# Substitutions in a minibinder against a PAS fold-4 protein

The target is a PAS fold-4 domain-containing protein from Gammaproteobacteria.

Target sequence: MHPLDEALSRLSATVAEAKESARHSRETALLVALRAWMDCRSTPAWLKSPDAREMLYINPAYTRQFGITYPGYGGQPDSAVWDDDTAAAFCKNDLRVLAANTEMEFIEDVGGIMYRVRKWPAAIDGVVLGVAGECLEPVNAGH

Starting minibinder: MDEDEEEIKRMKKILKKMLKERKEKGKRIKLSFNVFLKVMYILIDNPDSEDAEELKRLAAEFMID

Predicted structure:
Amino acid sequence: MHPLDEALSRLSATVAEAKESARHSRETALLVALRAWMDCRSTPAWLKSPDAREMLYINPAYTRQFGITYPGYGGQPDSAVWDDDTAAAFCKNDLRVLAANTEMEFIEDVGGIMYRVRKWPAAIDGVVLGVAGECLEPVNAGH
Amino acid sequence: MDEDEEEIKRMKKILKKMLKERKEKGKRIKLSFNVFLKVMYILIDNPDSEDAEELKRLAAEFMID
Repeated sequence: MHPLDEALSRLSATVAEAKESARHSRETALLVALRAWMDCRSTPAWLKSPDAREMLYINPAYTRQFGITYPGYGGQPDSAVWDDDTAAAFCKNDLRVLAANTEMEFIEDVGGIMYRVRKWPAAIDGVVLGVAGECLEPVNAGH
Repeated sequence: MDEDEEEIKRMKKILKKMLKERKEKGKRIKLSFNVFLKVMYILIDNPDSEDAEELKRLAAEFMID
């Protein structure tokens, strides 16, 4: 199958699923769309609740890189799966994104490795629906 | 023209401009999360028009790996 045909098929299926989910709530339809975008990423990506207190979704790359599965993290704070110092640092940066209401980049210590991390308010027409993030490449901290 | 049809046409223009920029720069420009989310909202609310189908095809270009 041609790559564009495959992409169109996947997008069409996602739209159909989101439309069905919208019969229940607009928020549920958003999660379907967000999963589709995040699952296309080769890098860890995630969505937190609008108050940054609950993980709503982590993509497969997150699981591959960090060994954490969605069932153990969904609906939970970061401290459910990360140590308290790490979870506190993540949350501080999430709150900075919410306060600034704009995309920001951070350097975060994740399991002893420093990563470039991009975080942004997931928003439609100025309405923030959550705090999204993507873990990029490790930072070469010298030597 | 109603607000929904205008919104679809505006988003099509945005995606076409992004595709032109991708070709000119020779880099893979991907849809930002918020742009993709907006596209999905439009498609959920506006099924199966010719404009909506074209918008979907434009968005699919950014989903090729």

All structures and effects on binding are estimates from a predictive model, not measurements.

## Trial 1: I44W and A59G

In the binder's second helix, I44 rests against target A18 and K19, while A59, in its third, grazes target L11. Bearing I44W and A59G, the binder is predicted to bind less strongly, and the starting design remains the incumbent.

W44 keeps both partners and reaches target A29, and G59 still grazes L11, but binder L37 loses target L34 and I124. The bulky indole may disturb neighbouring packing, although this trial cannot separate the two substitutions.

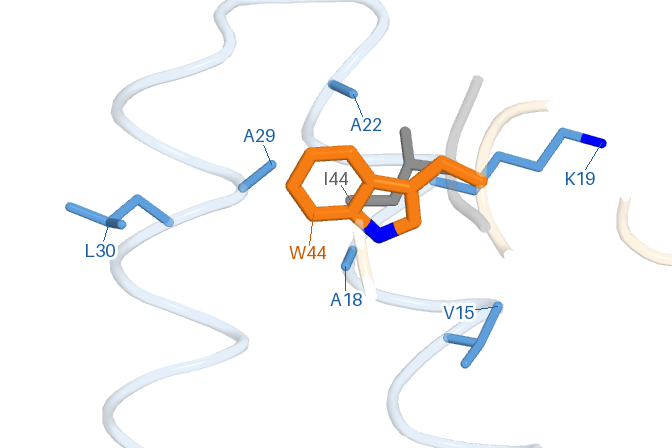
I44W near target A18, K19 and A29, with the old side chain gray, the new one orange and target residues blue. Dashes in these pictures mark polar contacts in a single prediction; the text follows the consensus of the predictions, so the two can differ.

## Trial 2: L31I

Binder L31, in the loop before the second helix, forms a backbone hydrogen bond with target W37. Our model estimates that L31I diminishes binding, so leucine stays.

I31 only brushes W37, without the hydrogen bond, and binder L37, Y41 and P47 also lose packing. Isoleucine branches next to the backbone and may resist the loop conformation that this bond requires.

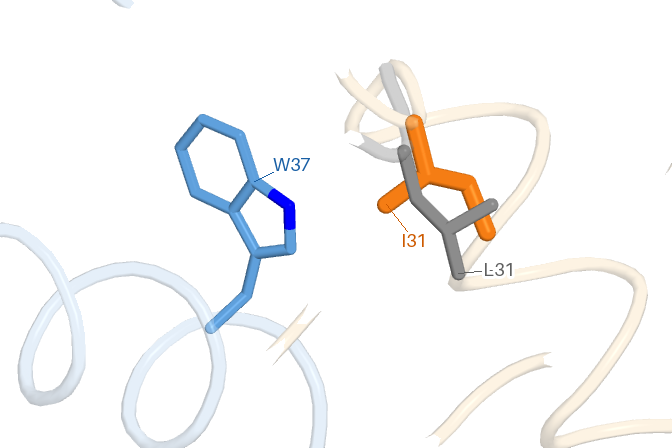
L31I beside target W37.

## Trial 3: M40I

M40, in the binder's second helix, lies against target T14, V15 and A33. For this binder, M40I is predicted to help binding, and the variant becomes the incumbent.

I40 lightly touches the same residues, along with target L11 and A18. Binder Y41 gains a hydrogen bond to the backbone of target R26, while the salt bridge from binder D45 to R26 and some packing elsewhere disappear. The contacts do not clearly explain the gain, but a compact, less flexible hydrophobe may settle more easily between the target helices.

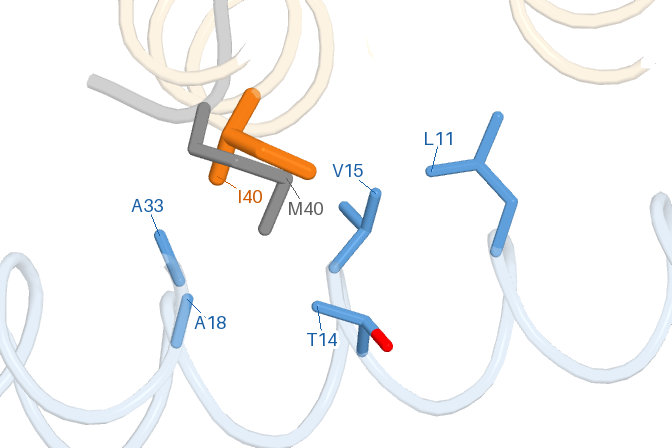
M40I among target L11, T14, V15, A18 and A33.

## Trial 4: K56V and E61Q

In the binder's third helix, K56 packs against target L11 and hydrogen-bonds to S12, while E61 lies on target L4. The variant with K56V and E61Q shows reduced predicted binding and is set aside.

V56 retains L11 but has no polar group to offer S12, and Q61 makes only marginal contact with L4. Either loss could contribute.

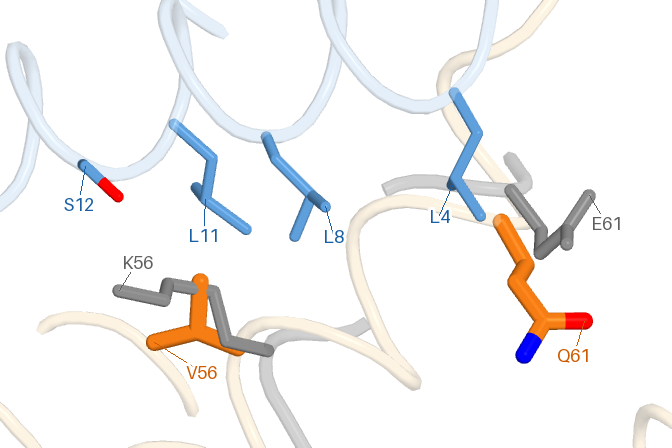
K56V and E61Q with target L4, L8, L11 and S12.

## Trial 5: K30R

The binder's loop residue K30 leans on target R41, although both are positively charged. With K30R applied, binding is expected to be roughly maintained, and the incumbent keeps its lysine.

R30 meets R41 in the same way, and binder Y41 picks up target A29. The exchange preserves both the packing and the like-charge pairing, which probably explains why so little changes.

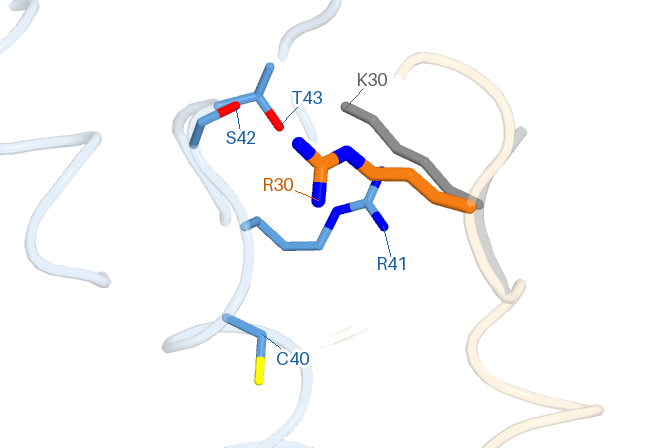
K30R near target C40, R41, S42 and T43.

## Trial 6: I40A

Binder I40 sits in light contact with target L11, T14, V15, A18 and A33. Bearing the I40A substitution, the binder is predicted to bind less strongly, so isoleucine is retained.

A40 instead meets target A29 and V32. The hydrogen bonds from binder Y41 and K56 disappear, as does the contact between binder I44 and target K19. Alanine is plausibly too small for the space, so the helix resettles at the expense of other interactions.

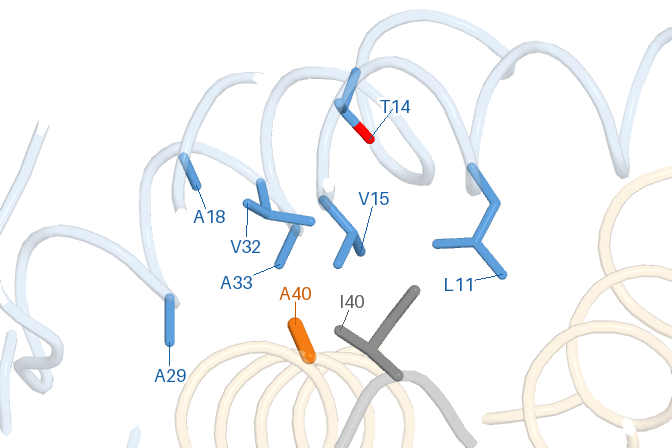
I40A among target residues including V15, A29, V32 and A33.

## Trial 7: Y41F

Y41, in the binder's second helix, hydrogen-bonds to the backbone of target R26 and packs against I124. Our model estimates that Y41F boosts binding, and it joins M40I in the incumbent.

F41 gives up the hydrogen bond, keeps I124 and adds target A29. This largely nonpolar patch may prefer a plain ring, because the hydroxyl's bond need not repay the cost of removing it from water.

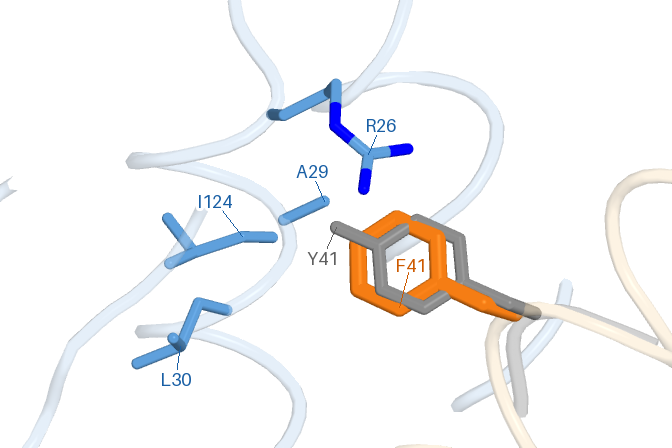
Y41F with target R26, A29, L30 and I124.

## Trial 8: L31E

In the incumbent, the binder's loop residue L31 makes backbone hydrogen bonds with target W37 and R41. For this binder, L31E is predicted to hinder binding severely and is not adopted.

E31 finds no stable partner, and the distant binder residues K56 and E61 lose their hydrogen bond to target S12 and contact with L4, respectively. Although the loop bonds through backbone atoms, its leucine apparently helps position it in a way that neither glutamate nor isoleucine reproduces.

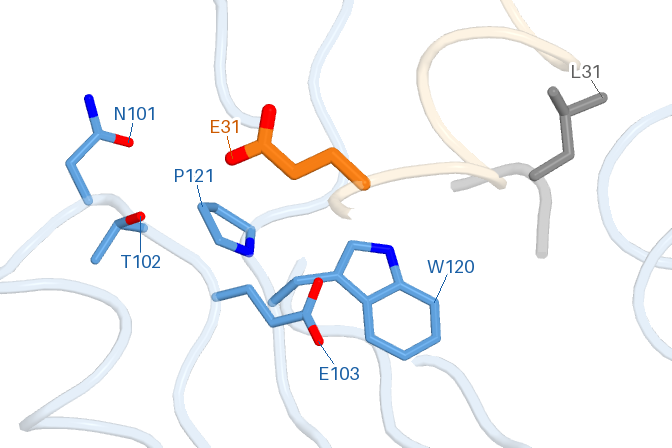
L31E, with the old binder laid onto the new pose, near target N101, T102, E103, W120 and P121.

## Trial 9: F36L and F41L

Both rings project from the binder's second helix, F36 onto target L11, A33 and W37, and F41 onto target A29 and I124. The variant with F36L and F41L shows greatly reduced binding in the prediction, and both phenylalanines stay.

The binder shifts on the target. L36 keeps only W37, whereas L41 retains its partners and adds target S25 and R26. Hydrogen bonds to target R41 and S12 are lost. The smaller side chains may seat the helix differently, but the pair alone cannot show which matters more.

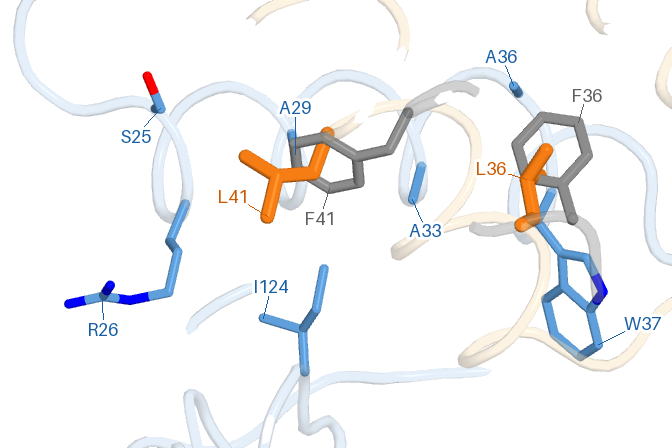
F36L and F41L with target residues including R26, A29, A33, W37 and I124.

## Trial 10: F36L

Here the only residue changed is binder F36, which spans target L11, A33 and W37. With F36L applied, binding is expected to be sharply reduced, and the incumbent stands.

The variant cannot be placed reliably on the target, so its contacts are unknown. F36L alone could therefore account for the previous result. Leucine is also hydrophobic, which suggests that the ring's reach and flat face are what let it bridge the target helices.

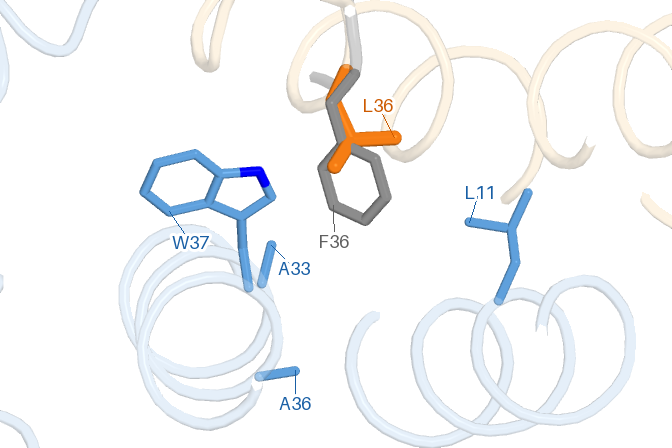
F36L with target L11, A33, A36 and W37.

## Trial 11: L37M and L43R

In the binder's second helix, L37 contacts target L30 and L43 contacts target V15. Bearing L37M and L43R, the binder is predicted to bind far less strongly, and neither is carried forward.

No dependable bound arrangement emerges. Placing a charged arginine against nonpolar V15 is a plausible cause, but a contribution from the more flexible methionine cannot be excluded.

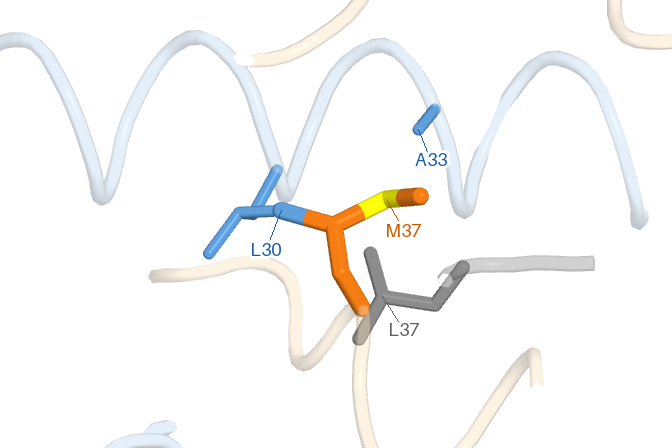
L37M beside target L30 and A33.

## Trial 12: I40Q

In the current incumbent, binder I40 packs against target A33. Our model estimates that I40Q greatly diminishes binding, and the substitution is discarded.

The binder's position on the target becomes uncertain. Glutamine is close in size to the original methionine, so the likelier problem is burial of its polar amide on a mostly hydrophobic surface.

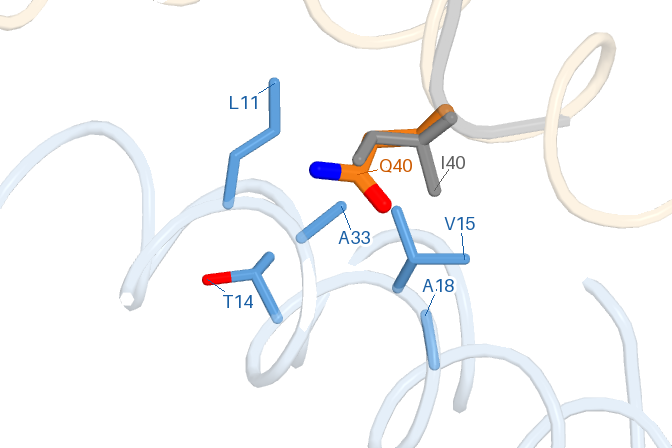
I40Q among target L11, T14, V15, A18 and A33.

## Trial 13: L43V

Binder L43, near the end of the second helix, rests on target V15. For this binder, L43V is predicted to be about binding-neutral, leaving the incumbent unchanged.

V43 still reaches V15, although packing lapses between binder I40 and target A33, and between binder M63 and target R10. A smaller hydrophobe seems sufficient here.

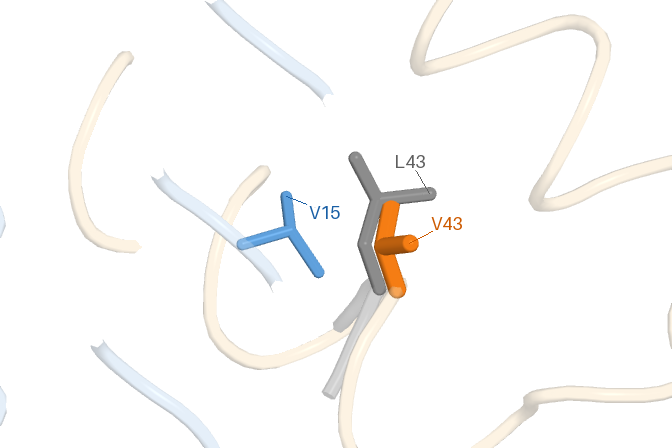
L43V beside target V15.

## Trial 14: E61S

E61, in the binder's third helix, lies against target L4. The E61S variant shows essentially unchanged computed binding and is not taken up.

S61 only skims L4, and binder M63 loses its packing against target R10. Neither the length nor the charge of glutamate appears essential. This points tentatively to K56V as the cause in trial 4, although serine is an imperfect stand-in for glutamine.

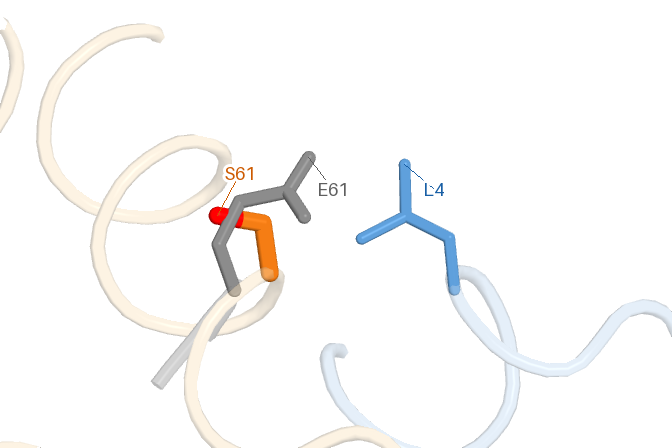
E61S beside target L4.

## Trial 15: A59G

Binder A59, in the third helix, makes glancing contact with target L11. With A59G applied alone, predicted binding is about the same, and the incumbent keeps alanine.

G59 stays at the margin of L11, so the methyl group probably adds little. That makes I44W the likelier source of the loss in trial 1, though the background has since changed.

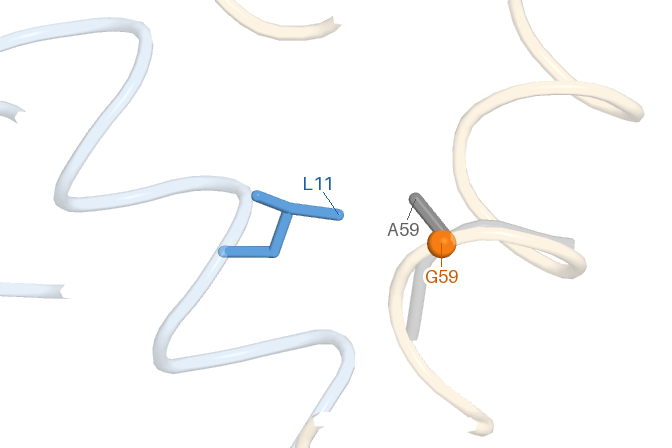
A59G beside target L11.

## Trial 16: E6K and E24K

E6 and E24 belong to the binder's first helix, and neither has a persistent contact with the target. Bearing E6K and E24K, the binder is predicted to bind more strongly, and this variant becomes the incumbent.

Neither lysine engages the target steadily, so contacts do not explain the gain. The target sequence has more acidic than basic residues, and a more positive binder might benefit from long-range attraction. An effect on the binder's own helix is also possible, and neither substitution can be credited alone.

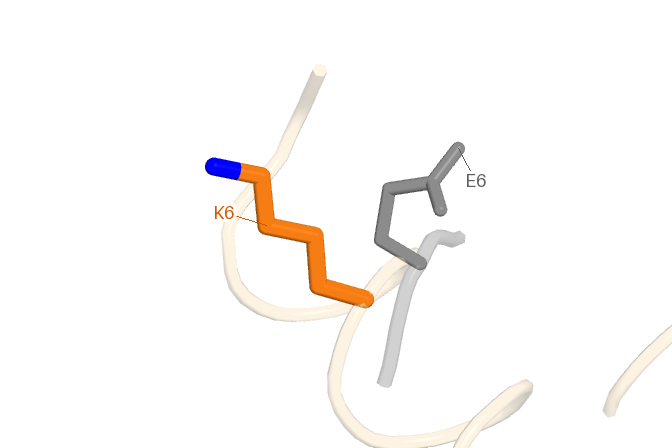
E6K, with no target residue close enough to be drawn.

## Trial 17: F41Y

Binder F41 now packs against target R26, A29 and I124, and F41Y restores the starting residue. Our model estimates that this diminishes binding, so phenylalanine remains.

Y41 recovers the hydrogen bond to the R26 backbone and keeps I124, but loses the packing against R26 and A29. The result mirrors trial 7 and supports the inference that nonpolar packing is worth more here than the hydrogen bond.

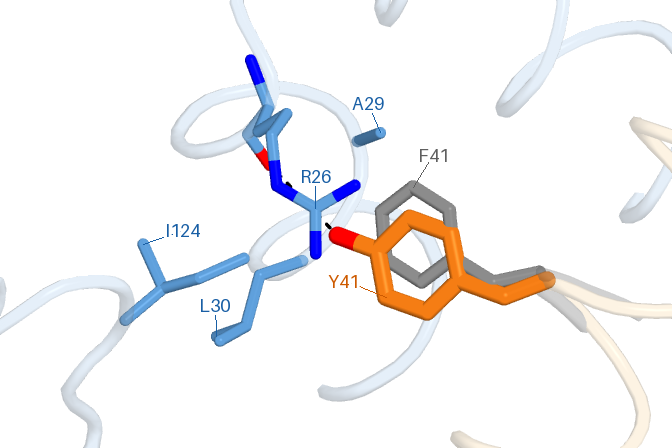
F41Y with target R26, A29, L30 and I124.

## The final design and what the predictions favor

The best design carries E6K, E24K, M40I and Y41F. It is predicted to bind far better than the starting design, and its interface is modelled with confidence.

Final sequence: MDEDEKEIKRMKKILKKMLKERKKKGKRIKLSFNVFLKVIFILIDNPDSEDAEELKRLAAEFMID

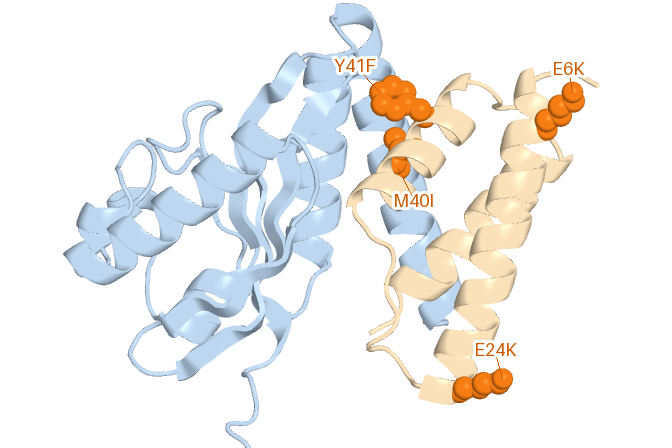
The final complex, with the target pale blue, the binder pale orange and the side chains that differ from the start as orange spheres.

The predictions favor a hydrophobic second helix closely fitted to the target's helices. Binder position 36 does best with phenylalanine across target L11, A33 and W37, position 40 with isoleucine near target A33, and position 41 with phenylalanine against target R26, A29 and I124. Position 43 accepts leucine or valine, while 44 probably prefers isoleucine to tryptophan. Binder F33 packs broadly against target L30, A33, L34, W37 and W120, but no trial varies it.

Around this core, the predictions favor leucine at binder position 31, where the loop forms backbone hydrogen bonds with target W37 and R41, and probably lysine at 56, which bonds to target S12. Binder R57, A60, M63 and I64 cover the target helix from P3 to L11 and remain untested, whereas positions 30, 59 and 61 each tolerate a substitution. Lysines at 6 and 24 are favored as a pair, away from the interface.

The changes to avoid, on these predictions, are trading the ring at binder position 36 for leucine, making 40 very small or polar, adding a hydroxyl at 41, and placing isoleucine or glutamate at 31. A charge at 43 is also suspect.